Student: The target is an ATPase from Streptococcus: MQRLEKYYPVDLGLRHLLLPDHKEDIGHILENMVYLELRRRYSQVYVGNLDKYEVDFVVVTDLGHYAYYQVSETTLAPETLERELRPLEAIKDQFPKYLLTMDTIQPTANYNGIEKKNIIDWLLEK

The starting nanobody, numbered sequentially, is: EVQLVESGGGLVQPGGSLRLSCAASGFTSRGYSMAWFRQAPGKEREFVAESAWGGLILYGASVVGRFTMSRDDSKNTVYLQMNSLRAEDTAVYYCAAHPPGGPPFNPDYWGQGTLVTVSS

A model of the two together, with the target as the first chain:
């Protein structure tokens, strides 16, 4: 196992973005990358379900507060943006809510308190 | 005074299903968050699911899509529907309760546990 990890040290998600013959869903690759990073930052990483909506990740911070994450390859199409924001908008607390995408056009935004960030920039944060 | 009593555990084949129940007594569950945890032999207790604030249900990543938690306040009972069971799901499953707004991992009350064994 360690030798395979040395051949692909960053992770399989980045490799799939560069190799067009793979059949894996880019969305699942990005979710796995975000999950691994959240597990590095937090000991408690969960998936949320609110009525008929799924929240990709819910973490418990060091202060015992929640933070919420949605992950998408892109939200430049308006219907995709609406779909990704809706689960976060349905959460009625005041804890932080994030939309993580690979968008290089409009890589940041704020949707009524929901903060959009680029996944690569987010991974490189200290 | 306060009791949480789990039931529904047993032996099941991989790919099978079980439904766990947790009956609460000695308090009105209306204000409490209810949760499921599990502990496999030789491992630390692991969060499974919680009926959190505002109708939000949280799941551990290892069970999402396979387990469904539900709640019947009229019977003061929570359920865990476990589908597509795997060997790694073998554990003692515990029902837990904690005050509203608290962290999901500091329960005031625990049940006795019910054993689930997934084996071919």
């Amino acid at each position: 196992m360690q030798r395979l990890e040395k051949y692909y040290p960053v992770d399989l998600g980045l490799r799939h973005l560069l190799l067009p013959d793979h059949k894996e869903d880019i969305g699942h690759i990005l979710e796995n990358m975000v999950y691994l990073e959240l597990r590095r930052r937090y000991s408690q990483v969960y998936v949320g379900n609110l009525d008929k909506y799924e929240v990709d990740f819910v973490v418990v911070t060091d202060l015992g507060h929640y933070a919420y994450y949605q992950v998408s390859e892109t939200t430049l199409a308006p219907e995709t943006l609406e779909r990704e924001l809706r689960p976060l908008e349905a959460i009625k607390d005041q804890f932080p809510k994030y939309l993580l995408t690979m968008d290089t056009i409009q890589p940041t935004a704020n949707y009524n308190g929901i903060e959009k960030k680029n996944i690569i920039d987010w991974l490189l944060e200290k | 005074e306060v009791q949480l009593v789990e039931s529904g555990g047993g032996l099941v084949q991989p790919g099978g299903s079980l439904r766990l129940s947790c009956a609460a007594s000695g308090f009105t569950s209306r204000g409490y968050s209810m949760a499921w945890f599990r502990q496999a032999p030789g491992k630390e207790r692991e969060f499974v699911a919680e009926s959190a604030w505002g109708g939000l249900i949280l799941y551990g990543a290892s069970v999402v899509g396979r387990f469904t938690m539900s709640r019947d306040d009229s019977k003061n009972t929570v359920y865990l529907q476990m589908n597509s069971l795997r060997a790694e799901d073998t554990a003692v499953y515990y029902c837990a309760a904690h005050p509203p707004g608290g962290p999901p991992f500091n329960p005031d009350y625990w049940g006795q546990g019910t054993l689930v064994t997934v084996s071919s």

All structures and binding outcomes here are computed predictions, not measurements.

How does p.Leu56Tyr change predicted affinity for the target?

Tutor: It probably lowers it sharply. Binder Leu56, in CDR2, rests against target Gly48 and Leu50, and with tyrosine no reliable pose emerges. The larger, more polar ring may not fit there.

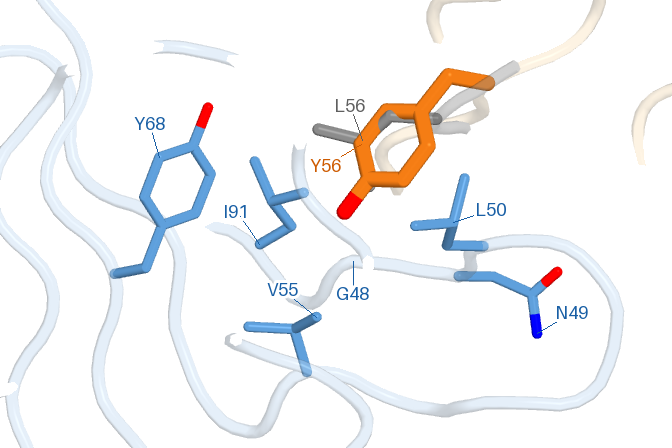
p.Leu56Tyr overlaid on the earlier pose near target Gly48 and Leu50, with the old side chain gray, the new orange and target residues blue. The close-ups each come from a single predicted structure, whose polar contacts are dashed; the text follows the consensus of the predictions, so the two can differ.

Student: Would p.Leu56Tyr + p.Leu58Ile + p.Pro104Glu outcompete the working design, still our starting sequence?

Tutor: No, it is predicted to lose badly. Binder Leu58 in CDR2 lies against target Tyr46, Val58 and Tyr66, while Pro104 in CDR3 grazes target Gln44 and Tyr66. The variant has no dependable pose, but Tyr56 alone does that, so the other mutations can't be judged.

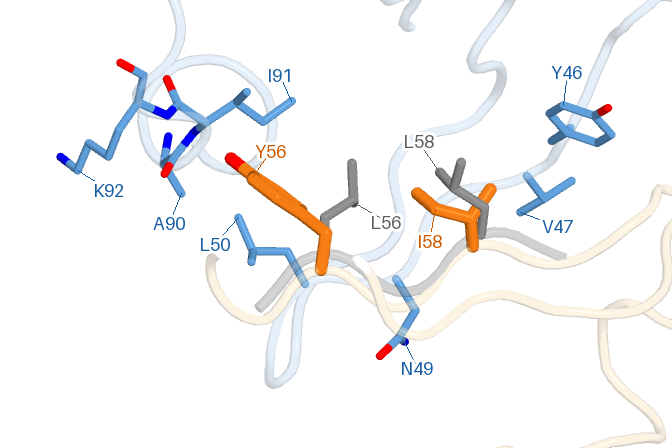
p.Leu56Tyr + p.Leu58Ile overlaid on the earlier pose near target Tyr46 and Leu50.

Student: Does p.Leu56Thr + p.Phe105Leu weaken or strengthen the modelled grip?

Tutor: It weakens it greatly, leaving the placement uncertain. Threonine offers target Leu50 less nonpolar surface, and leucine replaces a CDR3 ring that leans on target Gln44 and Tyr46. Either could be responsible.

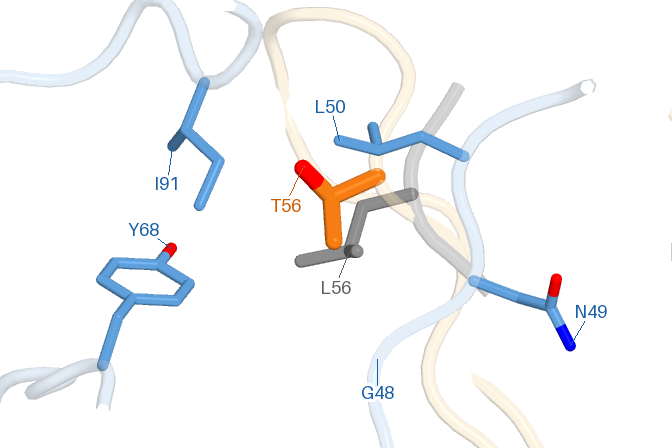
p.Leu56Thr near target Gly48 and Leu50.

Student: Up, down or flat: what does p.Leu56Ile do to predicted binding?

Tutor: Far down, with no trustworthy pose. Isoleucine matches leucine in size and greasiness but branches closer to the backbone. That suggests shape matters against target Gly48 and Leu50.

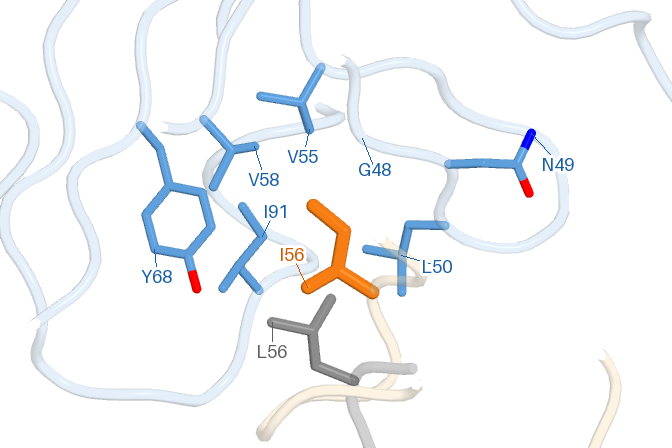
p.Leu56Ile near target Gly48, Leu50 and Tyr68.

Student: What happens to predicted affinity with p.Gly55Leu?

Tutor: It falls. Binder Gly55 in CDR2 only brushes target Asn49, Leu50 and Asp51. Leucine presses on Asp51, a poor partner for a hydrocarbon, and binder Leu56 loses target Gly48. The added side chain may disturb its neighbor's seating.

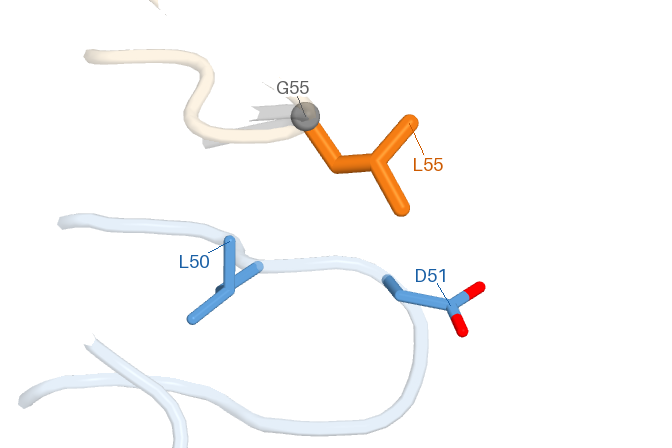
p.Gly55Leu beside target Leu50 and Asp51.

Student: Would p.Leu56Tyr + p.Pro104Gly beat the working design?

Tutor: No, it is expected to lose heavily, again without a reliable pose. Replacing proline, which lightly touches target Gln44 and Tyr66, should loosen CDR3, but this doesn't rescue Tyr56.

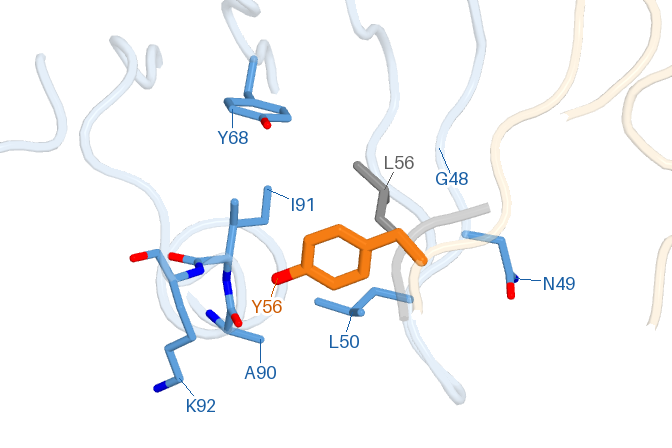
p.Leu56Tyr overlaid on the earlier pose near target Leu50 and Ile91.

Student: Is the computed grip weaker or stronger with p.Glu50Val + p.Phe105Met?

Tutor: Much weaker, with no settled placement. Binder Glu50 in CDR2 has no consistent target contact, though valine could alter the loop's support. Methionine removes the ring lying against target Gln44 and Tyr46. The effects can't be separated.

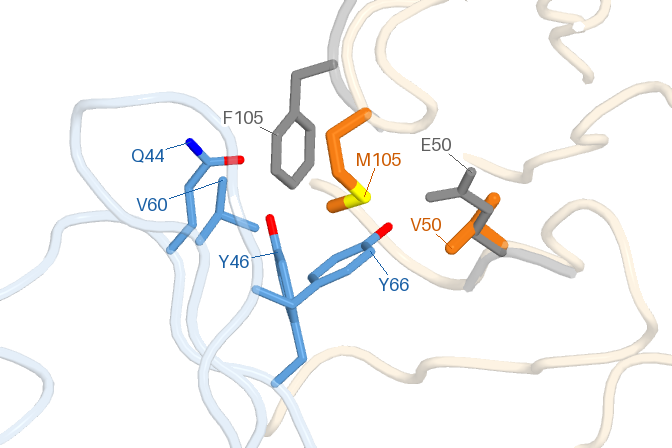
p.Glu50Val + p.Phe105Met overlaid on the earlier pose near target Tyr46 and Tyr66.

Student: Up, down or flat for p.Gly54Ser + p.Phe105Ile?

Tutor: Predicted flat, so the working design stays. In CDR2, Ser54 skims target Leu50 as glycine does. Binder residue 105 trades target Gln44 and Tyr46 for Gly64. Binder Leu56 gains target Tyr68 and binder Pro103 gains target Tyr66, while binder Tyr59 stops resting on target Asn49. The changes seem to balance, so the ring at 105 is replaceable here.

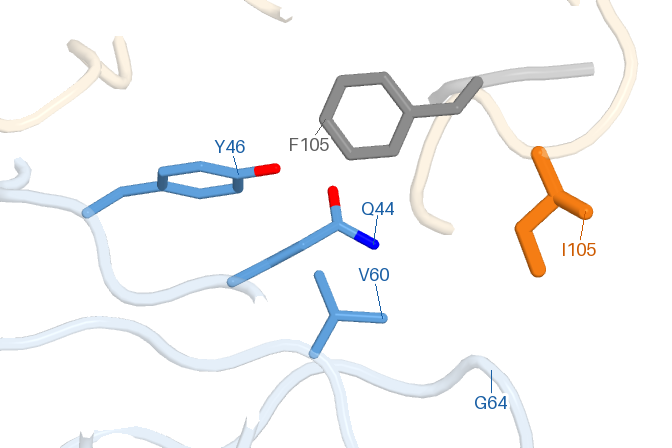
p.Phe105Ile near target Gln44, Tyr46 and Gly64.

Student: How does p.Gly55Phe affect expected affinity?

Tutor: It probably drops steeply. Glycine's light touch on target Asn49, Leu50 and Asp51 gives way to an uncertain pose. Taken with the leucine result, this suggests the turn needs glycine's small size or backbone freedom.

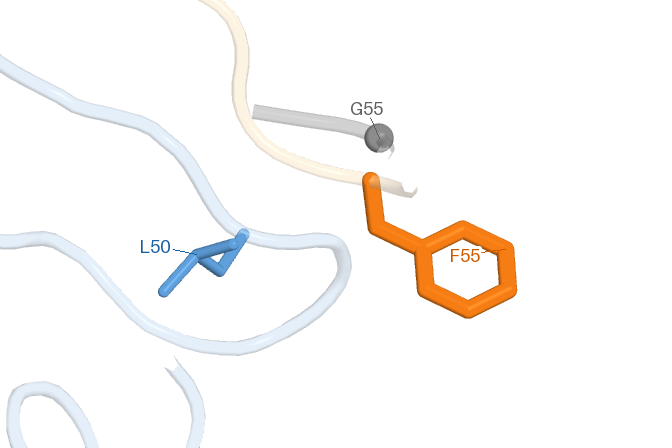
p.Gly55Phe beside target Leu50.

Student: Would p.Leu58Asn + p.Gly102Arg outcompete the working design?

Tutor: Yes, it is predicted to, and it becomes the working design. Binder Asn58 keeps target Tyr46 and Val58 but releases Tyr66. In CDR3, Arg102 grazes target Gly64 and Tyr66, where glycine made no lasting contact. The binder shifts: its Glu50 hydrogen-bonds to target Tyr66, its Leu56 meets target Tyr68, and its Pro103 meets target His65. These additions may explain the gain, though neither mutation can be credited individually.

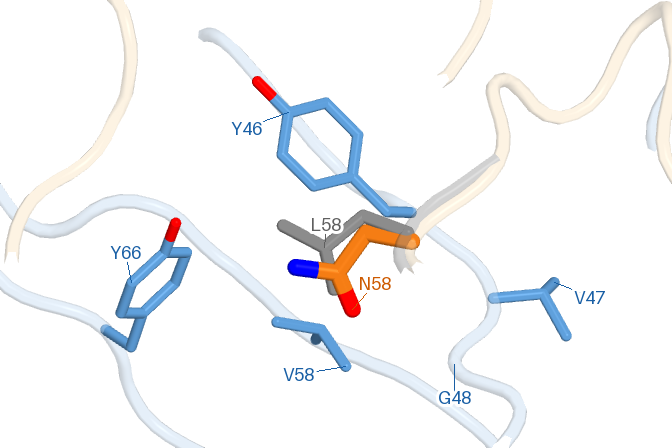
p.Leu58Asn near target Tyr46, Val58 and Tyr66, with the old binder overlaid on the new pose.

Student: Does p.Tyr59Gly loosen or tighten the predicted hold?

Tutor: It loosens it drastically, and no credible pose remains. Binder Tyr59 in CDR2 makes a backbone-to-backbone hydrogen bond with Val47 on a target strand. Glycine has the atoms for that bond, but its flexibility and the missing ring may leave the segment poorly supported.

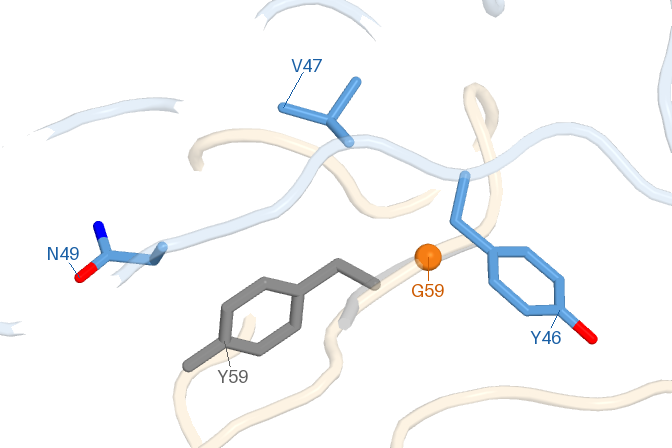
p.Tyr59Gly overlaid on the earlier pose near target Tyr46, Val47 and Asn49.

Student: Is predicted binding up, down or flat with p.Gly31Ser?

Tutor: Flat, and the mutation isn't kept. Neither residue at this CDR1 position makes a persistent target contact, which fits the lack of effect.

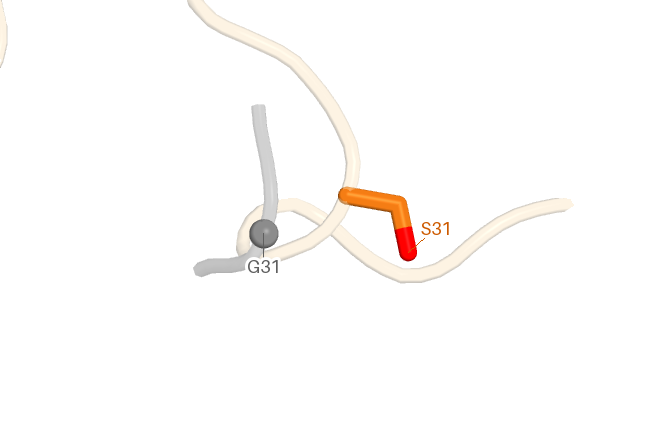
p.Gly31Ser, with no target residue close enough to draw.

Student: How does p.Ala52Gln change modelled affinity?

Tutor: It probably raises it, and Gln52 joins the working design. Alanine at this CDR2 position hardly reaches target Tyr66, whereas the longer glutamine lies against it, so reach is a likely reason. The pose also moves, bringing binder Leu56 against target Asn49 and binder Phe105 against target Gln44.

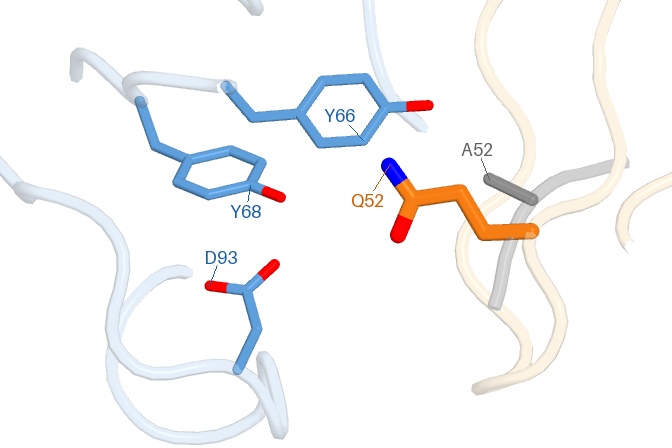
p.Ala52Gln near target Tyr66, Tyr68 and Asp93.

Student: Would p.Gly54Trp + p.Asn58Gln + p.Arg102Thr win against the working design?

Tutor: No, it is expected to lose by a wide margin. Binder Trp54 covers target Leu50, Ile91 and Lys92, far more than glycine touches. Binder Gln58 retains target Tyr46 and Val58, and binder Thr102 skims target Tyr66 as arginine does. Binder Pro104 gains target Tyr66, but framework Ala61 leaves Tyr35 on a target helix. These contacts don't readily explain so large a drop.

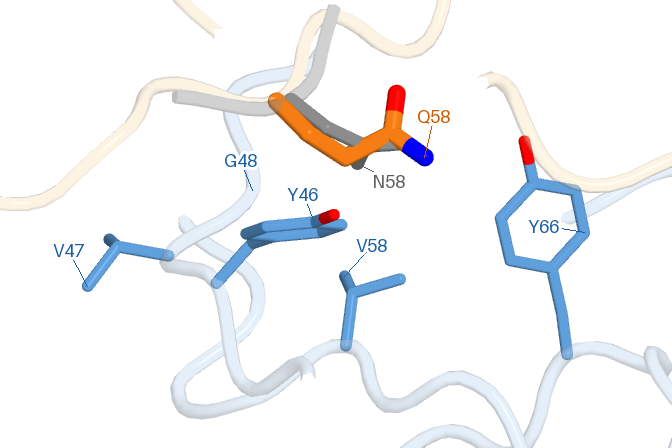
p.Asn58Gln near target Tyr46 and Val58.

Student: Does p.Gly54Arg + p.Gly55Leu + p.Phe105Tyr weaken or strengthen the predicted grip?

Tutor: It weakens it severely, leaving no convincing pose. Both glycines beside target Leu50 acquire bulk, and the ring against target Gln44 gains a hydroxyl. Leu55 is suspect from its earlier result, but the others may contribute.

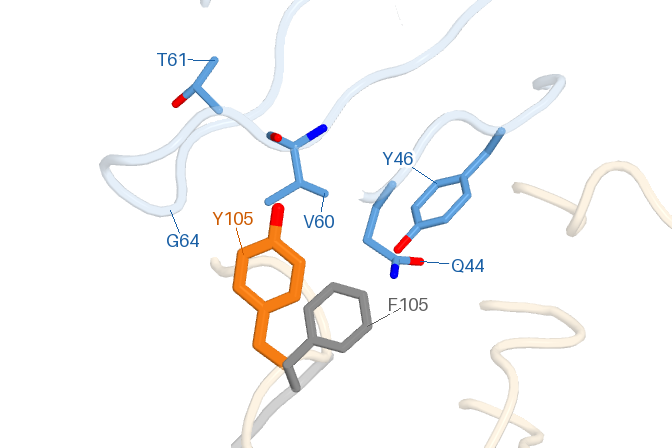
p.Phe105Tyr overlaid on the earlier pose near target Gln44 and Tyr46.

Student: Up, down or flat for p.Ile57Gln + p.Asn58Tyr + p.Tyr59His?

Tutor: Down, in the prediction. Binder Gln57 preserves isoleucine's backbone hydrogen bond to target Asn49. Binder Tyr58 keeps target Tyr46 and Val58, adding packing and a hydrogen bond with Tyr66. But binder His59 loses the backbone bond to target Val47.

In the shifted pose, binder Trp53 reaches target Lys92, and binder Leu56 reaches target Val55 and Ile91. Meanwhile binder Gln52, Ala61 and Val64 come away from target Tyr66, Tyr35 and Val47, respectively. Loosening along the target strand may outweigh the new contacts.

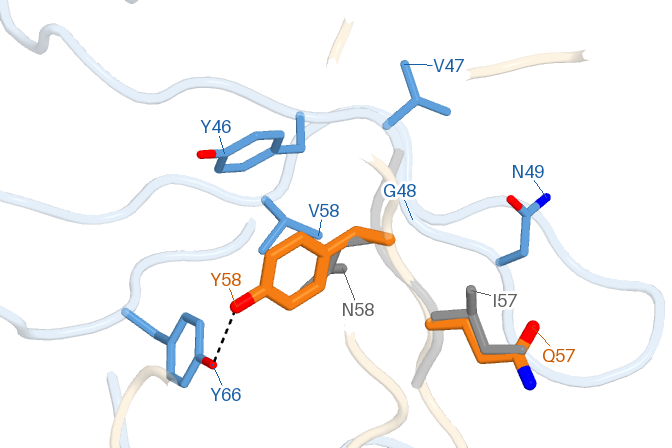
p.Ile57Gln + p.Asn58Tyr near target Tyr46, Asn49 and Tyr66.

Student: What does p.Ile57Ser + p.Pro103Trp do to predicted affinity?

Tutor: It probably lowers it greatly, and the pose is unresolved. Serine may hold the backbone less firmly toward target Asn49. Tryptophan may crowd the spot where compact Pro103 nestles against target Val60, Gly64 and Tyr66. Neither explanation is tested separately.

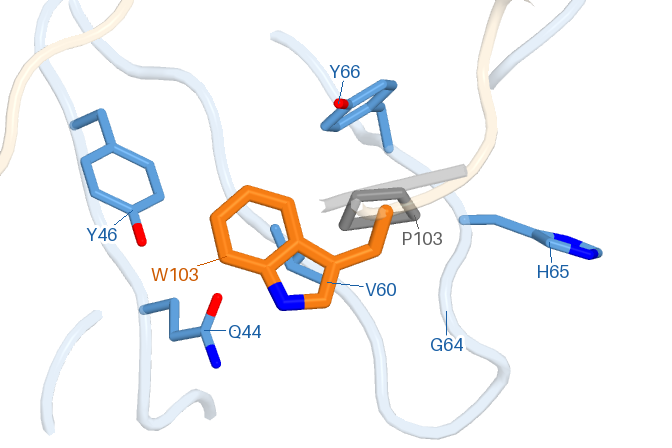
p.Pro103Trp near target Val60, Gly64 and Tyr66.

Student: Would p.Trp53Pro + p.Asn58Leu + p.Phe105Gly outcompete the working design?

Tutor: Yes, it is predicted to, and all three are kept. Binder residue 53 in CDR2 has no stable target contact before or after. The restored Leu58 touches target Tyr46 and Val58 as asparagine does, but with a nonpolar side chain. Gly105 gives up target Gln44.

The binder repositions, and its Pro104 now makes a backbone hydrogen bond to target Gln44 and sits against target Tyr46. Binder Gln52 switches from packing on target Tyr66 to hydrogen-bonding with it, while binder Glu50 loses its bond there and binder Leu56 leaves target Gly48. Removing the ring at 105 may let Pro104 settle closer, but the gain belongs to the combination.

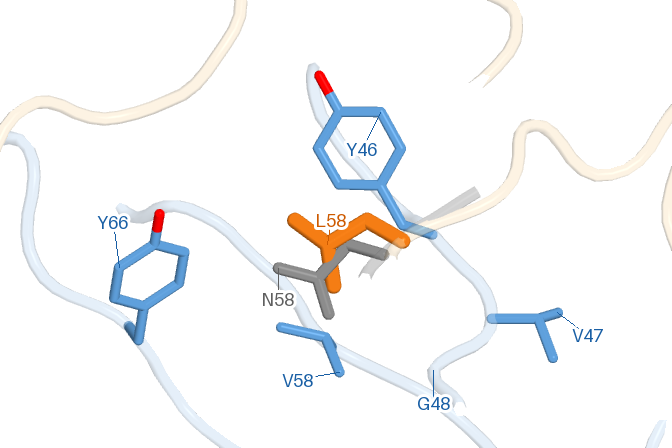
p.Asn58Leu near target Tyr46, Val58 and Tyr66.

Student: Which design is best overall?

Tutor: The one from that step, carrying p.Ala52Gln + p.Trp53Pro + p.Gly102Arg + p.Phe105Gly, with position 58 back at leucine. It has a confidently modelled interface and is predicted to bind far better than the start.

Its sequence is: EVQLVESGGGLVQPGGSLRLSCAASGFTSRGYSMAWFRQAPGKEREFVAESQPGGLILYGASVVGRFTMSRDDSKNTVYLQMNSLRAEDTAVYYCAAHPPGRPPGNPDYWGQGTLVTVSS

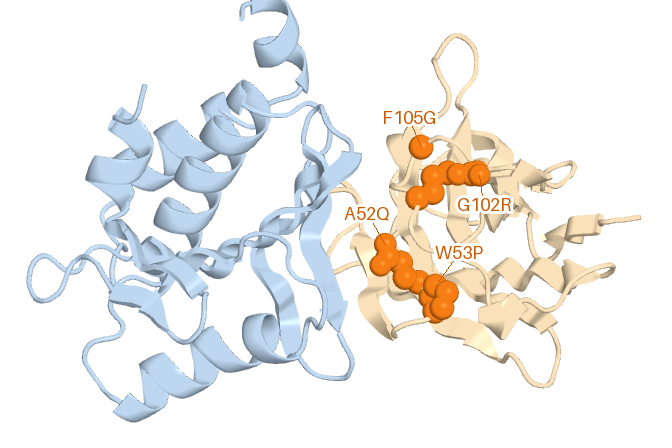
The final complex, with the target pale blue, the binder pale orange and side chains that differ from the start as orange spheres.

Student: What does this target want from a binder?

Tutor: The predictions favor CDR2 running along the target strand, with backbone hydrogen bonds from binder Ile57 to target Asn49 and from binder Tyr59 to target Val47. They favor leucine specifically at binder 56, against target Leu50. At binder 58, both leucine and asparagine appear in improved designs, covering target Tyr46 and Val58. Framework Phe47, Ala61 and Val64 add nonpolar contact with target Tyr46, Tyr35 and Val47, respectively.

At binder 52, they favor glutamine, long and polar enough to reach and hydrogen-bond with target Tyr66. In CDR3, compact Pro103 fits against target Val60, and Pro104 lies on target Tyr46 and Tyr66 while its backbone bonds to target Gln44. Binder 105 needs no aromatic ring, and Pro53, Arg102 and Gly105 are supported only in combinations.

The predictions argue against bulk at binder 55, tyrosine or isoleucine at 56, and glycine at 59. Large residues at 54 and 103 are also suspect, though each appears only alongside other mutations.